Engineer: The target is a cupin from Bacillaceae, possibly a single domain of the full protein. The site is a patch of strands and loops, and the binder is a nanobody.

Target sequence: MKLLSFQVESGRLITDFGSDFVHQLVTRFEGEAAVSLVHLPPGGTIGMHEARVPQLMIVCCGSAEVCGSNSRFSSVKAGDAAFWTTGERHETISDEGMTALILESPVLKEQDFKL

Starting nanobody: QVQLVESGGGLVQAGGSLRLSCAVSGRNAKNFTMGWFRQAPGKEREFVAGITWADGTSYVADSAKGRFTISRDNAKNSVYLQMDSLKPEDTALYYCAAARGSIDLKNFDEDLFVYWGQGTQVTVSS

Analyst: The site includes target residues Pro42 and Gly43, the loop from Asn70 to Phe73, Ile93, and the acidic Glu65, Glu91, Asp95 and Glu96. Numbering is sequential along each chain, with no antibody scheme. Every structure and change in binding here is predicted, not measured. Each variant is compared with the parent, the best design so far.

Engineer: What does glutamate in place of Asp109, in CDR3, do?

Analyst: The starting nanobody has no reliable placement on the target, so its contacts are unknown. Predicted affinity is about the same, although Glu109 is modelled in a salt bridge with target Arg72. The starting design remains the parent.

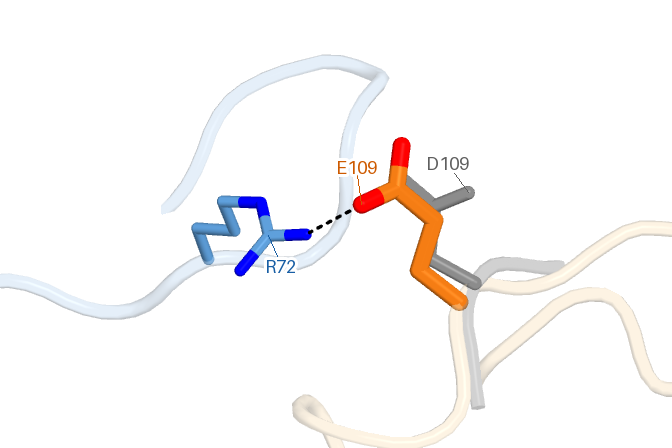
Glutamate in place of Asp109 beside target Arg72, with the old side chain gray, the new one orange and target residues blue. These views use one predicted model apiece and draw its polar contacts as dashes; only those that persist from model to model count as bonds in the text.

Engineer: And glycine in place of Arg100, arginine in place of Ser102 and isoleucine in place of Leu112, all in CDR3?

Analyst: The old contacts are again unknown. This variant is expected to be a weaker binder and is dropped. It cannot be placed reliably either, so contacts offer no explanation.

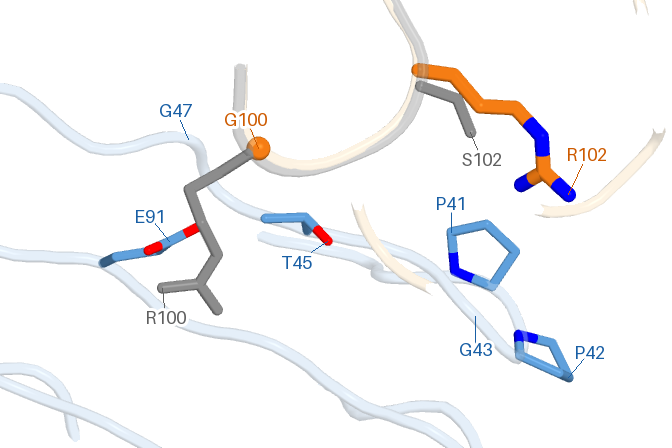
Glycine in place of Arg100 and arginine in place of Ser102, with the parent overlaid on the variant's pose near target Pro42, Gly43, Thr45 and Glu91.

Engineer: What about tyrosine in place of Phe32, in CDR1?

Analyst: Phe32 has no assignable partners. Predicted affinity is higher, and this variant becomes the parent. The nanobody now has a defined position, yet Tyr32 makes no lasting contact with the target. The added hydroxyl may act indirectly, perhaps by steadying the binding loops.

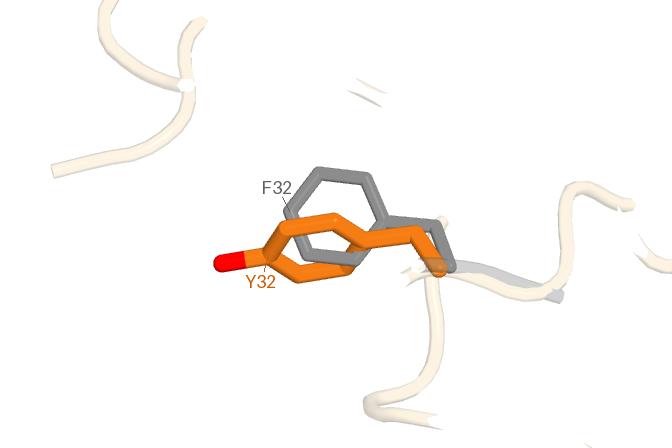
Tyrosine in place of Phe32, with no target residue close enough to draw.

Engineer: How does glycine in place of Arg100 fare alone?

Analyst: In this parent, Arg100 forms salt bridges with target Glu65 and Asp95 and lies against Phe73 and Ile93. The variant is far less likely to bind, by the model, and has no dependable pose. Arginine probably suits this spot because its charged tip pairs with acids while its long stem covers nonpolar surface. Glycine does neither.

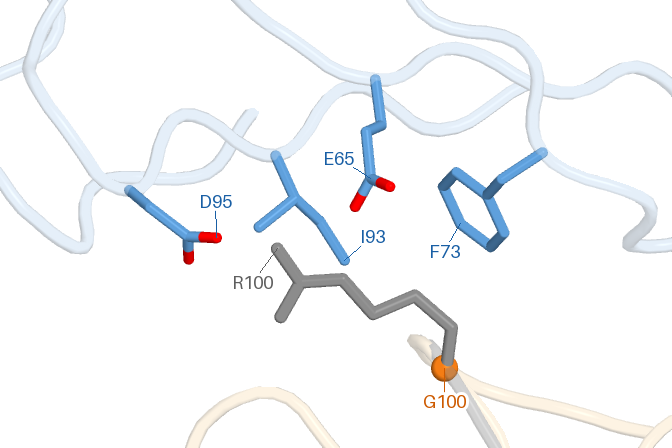
Glycine in place of Arg100, overlaid on the parent's pose with target Glu65, Phe73, Ile93 and Asp95.

Engineer: What happens with tyrosine in place of Asn28, in CDR1?

Analyst: Asn28 has no consistent target contact. The variant is expected to be a stronger binder and becomes the parent. Tyr28 rests against target Pro42, Gly43 and Asp95, suggesting that a broad ring covers surface the short amide cannot reach.

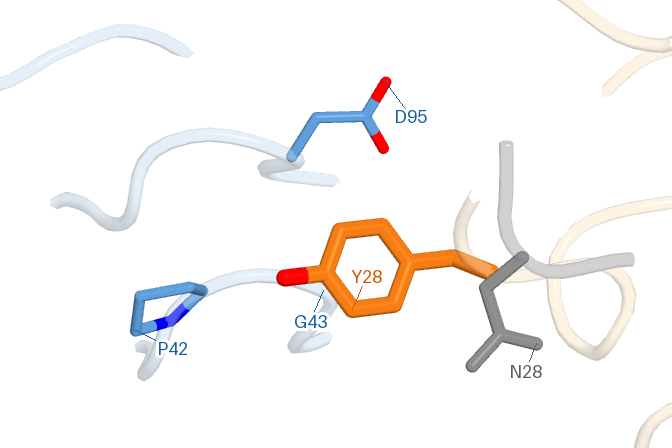
Tyrosine in place of Asn28, with target Pro42, Gly43 and Asp95.

Engineer: What does glutamate in place of Asp109 do in this parent?

Analyst: Here Asp109 has a salt bridge with target Arg72. Predicted affinity is essentially unchanged, so aspartate stays. Glu109 only grazes Arg72, while the binder's Ser102 gains a backbone hydrogen bond to target Ser71. The loss and gain may cancel.

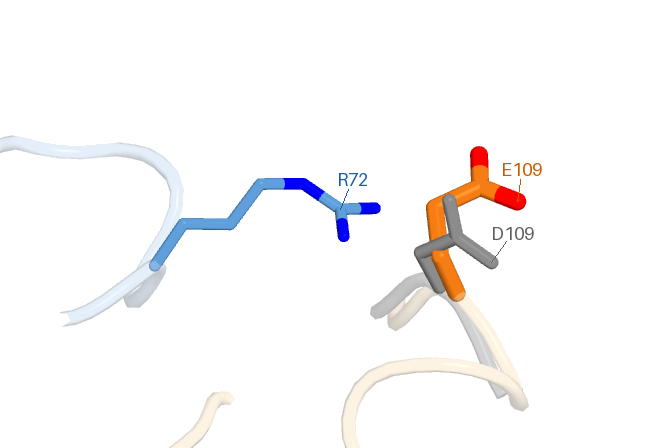
Glutamate in place of Asp109, with target Arg72.

Engineer: And arginine in place of each of Lys30, Thr52 and Ile103?

Analyst: Lys30 in CDR1 hydrogen-bonds to the backbone of target Gly43, Thr52 in CDR2 has no regular target partner, and Ile103 in CDR3 sits against target Ser71. Predicted affinity is much lower. Arg30 keeps the bond, Arg52 finds no partner, and Arg103 touches target Ser71 and Phe73, bonding to the Ser71 backbone. However, the binder's Asp111 loses its salt bridge with target Arg72. Extra positive charge may disturb that pairing, though no single replacement can be blamed.

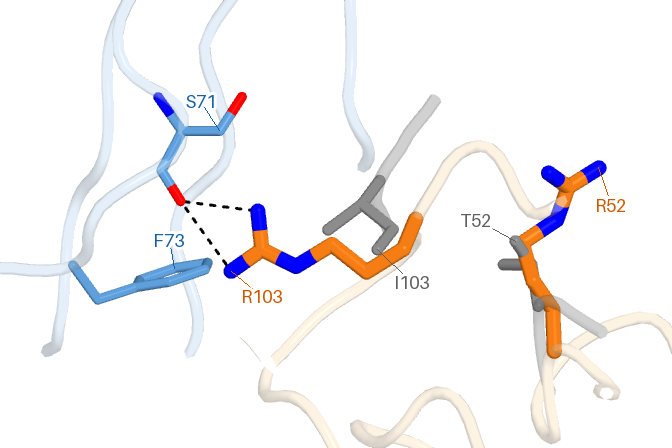
Arginine in place of Ile103 and of Thr52, with target Ser71 and Phe73.

Engineer: What about arginine in place of Gly101, in CDR3?

Analyst: Gly101 lightly brushes target Phe73, Glu91 and Ile93. The variant is expected to be a much weaker binder, and its placement becomes uncertain. Despite the nearby acid, there is probably too little room for arginine, or the loop needs glycine's backbone freedom.

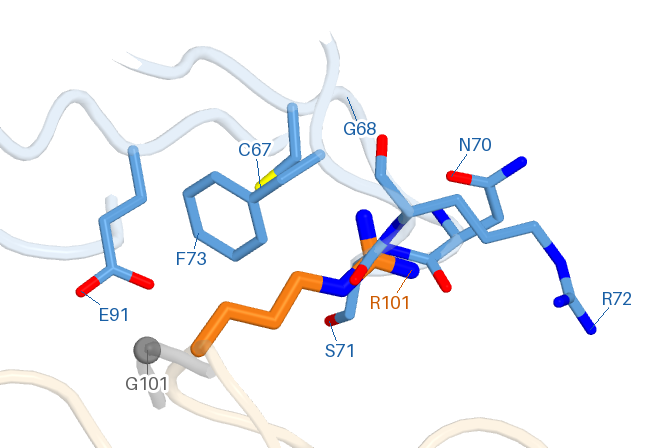
Arginine in place of Gly101, overlaid on the parent's pose with target Asn70, Ser71, Arg72, Phe73 and Glu91.

Engineer: And phenylalanine in place of the neighboring Ser102?

Analyst: Ser102 makes a backbone hydrogen bond to target Glu91. By the model, binding is far less likely, and no clear pose emerges. A backbone bond does not itself require serine, so the bulky ring may be crowding the loop out of position.

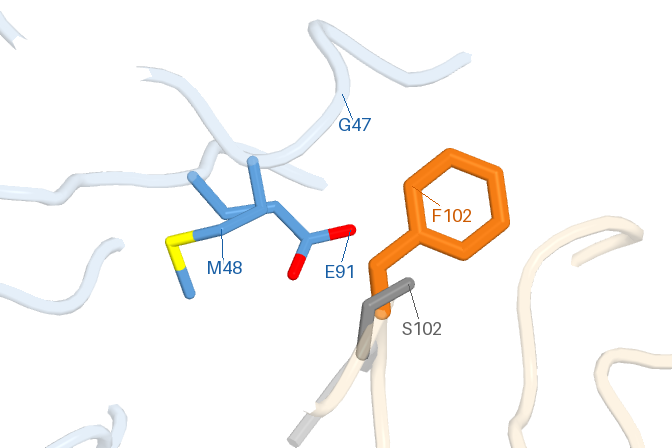
Phenylalanine in place of Ser102, with target Gly47, Met48 and Glu91.

Engineer: How does glutamate in place of Tyr28 fare?

Analyst: Tyr28 covers target Pro42, Gly43 and Asp95. Predicted affinity is lower. Glu28 just skims Pro42 and Gly43, although the binder's Arg27 gains a salt bridge with target Asp95. That bridge apparently does not make up for the lost ring.

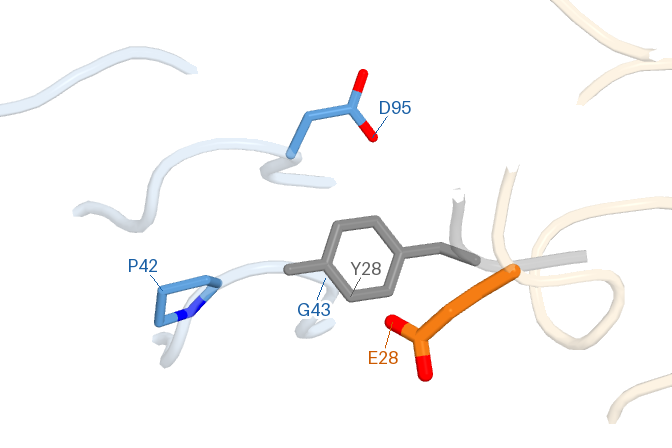
Glutamate in place of Tyr28, with target Pro42, Gly43 and Asp95.

Engineer: What about tyrosine in place of Gly101, asparagine in place of Ser102 and glutamate in place of Asp111?

Analyst: Gly101 grazes target Phe73, Glu91 and Ile93, Ser102 bonds to target Glu91, and Asp111 pairs with target Arg72. A much weaker binder is expected, with no trustworthy placement. Crowding at position 101 would fit the arginine result there, but these three CDR3 effects cannot be separated.

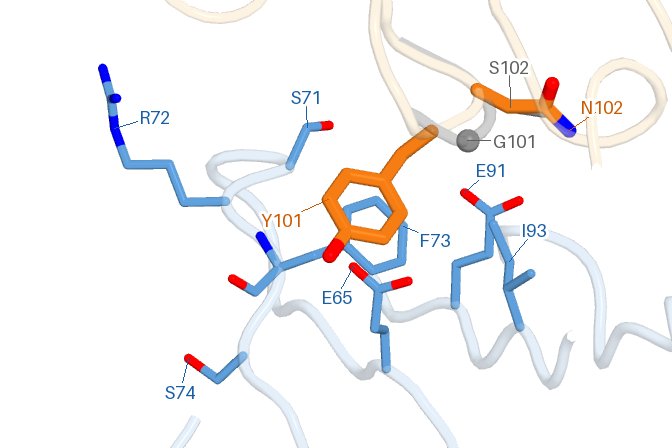
Tyrosine in place of Gly101 and asparagine in place of Ser102, overlaid on the parent's pose near target Glu65, Arg72, Phe73, Glu91 and Ile93.

Engineer: What does threonine in place of Lys30 do?

Analyst: Lys30 donates a hydrogen bond to the backbone of target Gly43. Predicted affinity is far lower, and the pose is no longer defined. Lysine and arginine both reach that backbone, so threonine is plausibly too short.

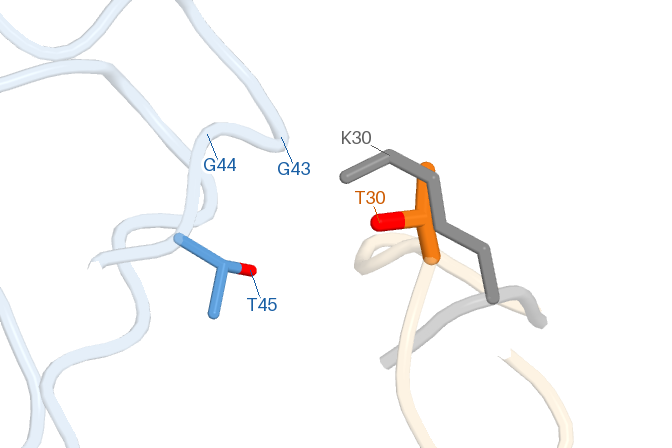
Threonine in place of Lys30, with target Gly43, Gly44 and Thr45.

Engineer: And valine in place of Arg100, glutamine in place of Ile103 and glutamate in place of Asp109?

Analyst: Arg100 engages target Glu65, Asp95, Phe73 and Ile93, Ile103 touches target Ser71, and Asp109 pairs with target Arg72. The model makes this variant much less likely to bind and cannot place it reliably. Losing Arg100 is the likeliest cause, given the result with glycine alone, but the other replacements may contribute.

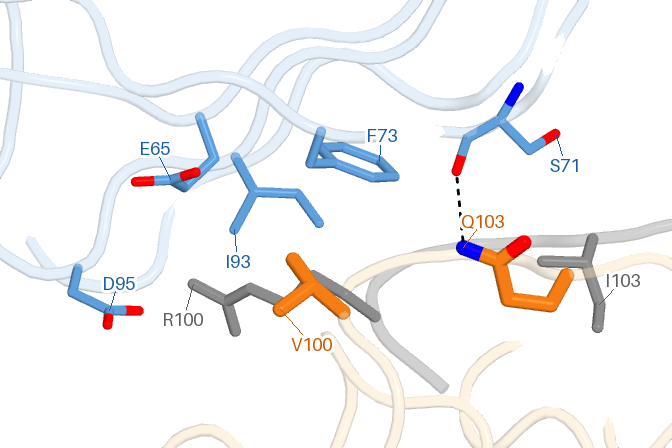
Valine in place of Arg100 and glutamine in place of Ile103, with target Glu65, Ser71, Phe73, Ile93 and Asp95.

Engineer: What happens with lysine in place of Tyr28?

Analyst: The parent's ring lies on target Pro42, Gly43 and Asp95. The variant is expected to be a weaker binder. Lys28 holds no stable contact, and the binder's Arg27 again pairs with target Asp95. Since either charge fares worse than tyrosine, packing seems to matter more than charge here.

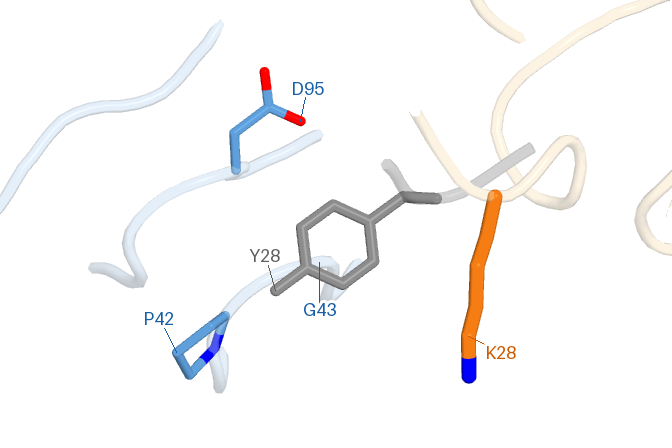
Lysine in place of Tyr28, with target Pro42, Gly43 and Asp95.

Engineer: And leucine in place of Asp111?

Analyst: Asp111 forms a salt bridge with target Arg72. Predicted affinity is much lower, and the nanobody has no settled position. Leucine branches like aspartate but is uncharged, which points to the value of the charge pair.

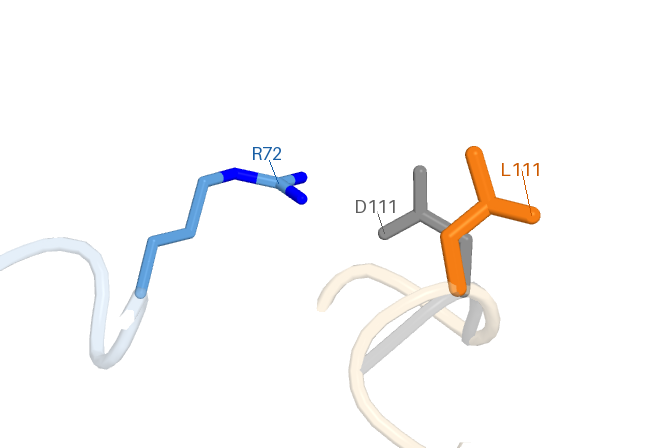
Leucine in place of Asp111, overlaid on the parent's pose with target Arg72.

Engineer: What about isoleucine in place of both Ala29 and Thr52, with lysine in place of Val114?

Analyst: These lie in CDR1, CDR2 and CDR3 respectively, and none consistently touches the target. The variant is more likely to bind, by the model, and becomes the parent. The new side chains make no lasting target contact either, so contacts do not explain the gain, and no one replacement earns the credit.

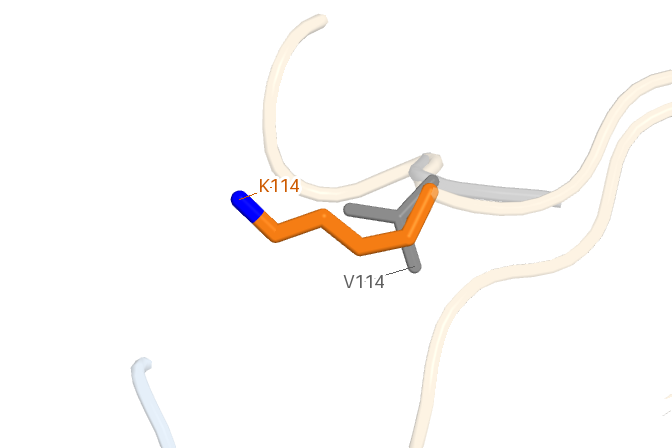
Lysine in place of Val114, with no target residue close enough to draw.

Engineer: How does isoleucine in place of Met34, in CDR1, fare?

Analyst: Met34 has no regular partner on the target. Predicted affinity stays level, and methionine is kept. Ile34 has no partner either, so this exchange of nonpolar side chains probably leaves the interface alone.

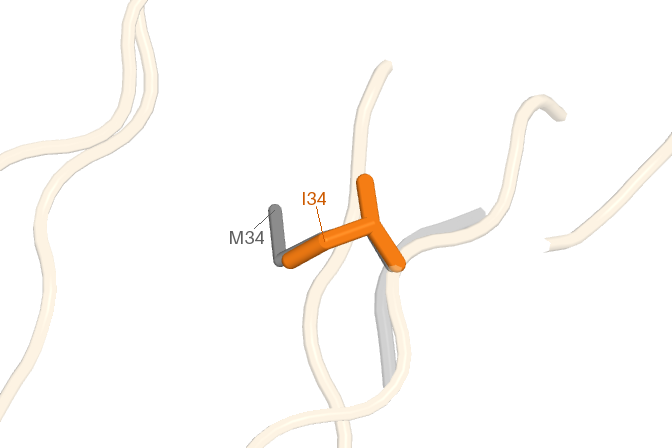
Isoleucine in place of Met34, with no target residue close enough to draw.

Engineer: And glutamine in place of Leu112, in CDR3?

Analyst: Leu112 nestles against target Ser71 and Arg72. The variant is expected to be a much weaker binder. Gln112 hydrogen-bonds to the backbone of target Asn70 and Ser71, and the binder's Ser102 gains a backbone bond to that Ser71. Polar groups must give up water to form such bonds, so they may be worth less than leucine's packing.

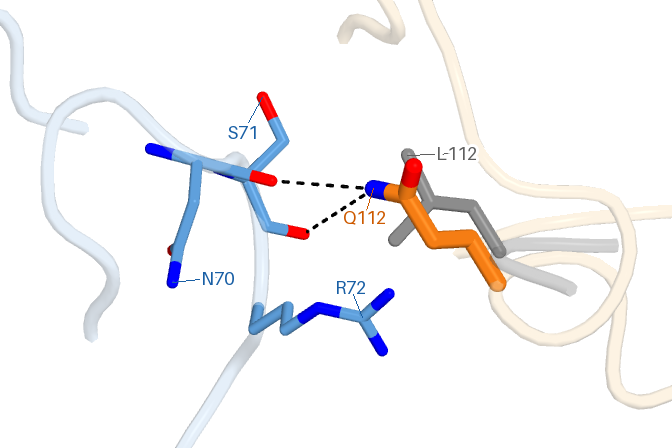
Glutamine in place of Leu112, with target Asn70, Ser71 and Arg72.

Engineer: Which design is best overall?

Analyst: It carries Tyr28, Ile29, Tyr32, Ile52 and Lys114. Its predicted affinity is far higher than the starting nanobody's, with moderate confidence in the modelled interface.

Final nanobody: QVQLVESGGGLVQAGGSLRLSCAVSGRYIKNYTMGWFRQAPGKEREFVAGIIWADGTSYVADSAKGRFTISRDNAKNSVYLQMDSLKPEDTALYYCAAARGSIDLKNFDEDLFKYWGQGTQVTVSS

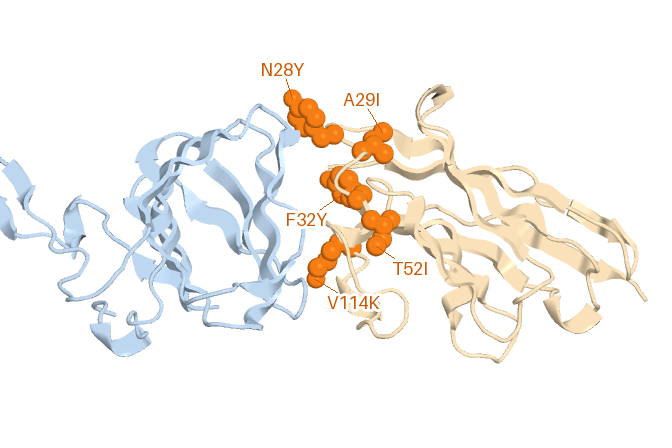
The final complex, with the target pale blue, the binder pale orange and side chains that differ from the start as orange spheres.

Engineer: What does this target want from a binder?

Analyst: In CDR3, the predictions favor arginine at 100, bridging target Glu65 and Asp95 and covering Phe73 and Ile93. They favor acids facing target Arg72, with aspartate at 111 and either acid at 109, and nonpolar leucine at 112. Small residues suit 101 and 102, where a backbone bond reaches target Glu91.

In CDR1, they favor an aromatic ring at 28 over target Pro42 and Gly43, and a long hydrogen-bond donor at 30. The binder's Arg27 pairs with target Glu96, and its Asn31 meets target Gly43 and Ile93, though neither position is varied. Tyr32 and the group of Ile29, Ile52 and Lys114 are favored without steady contacts.

The predictions argue against bulk at 101 or 102, charge at 28, a short residue at 30, adding several arginines together, removing the charge at 100 or 111, and trading the packing at 112 for hydrogen bonds.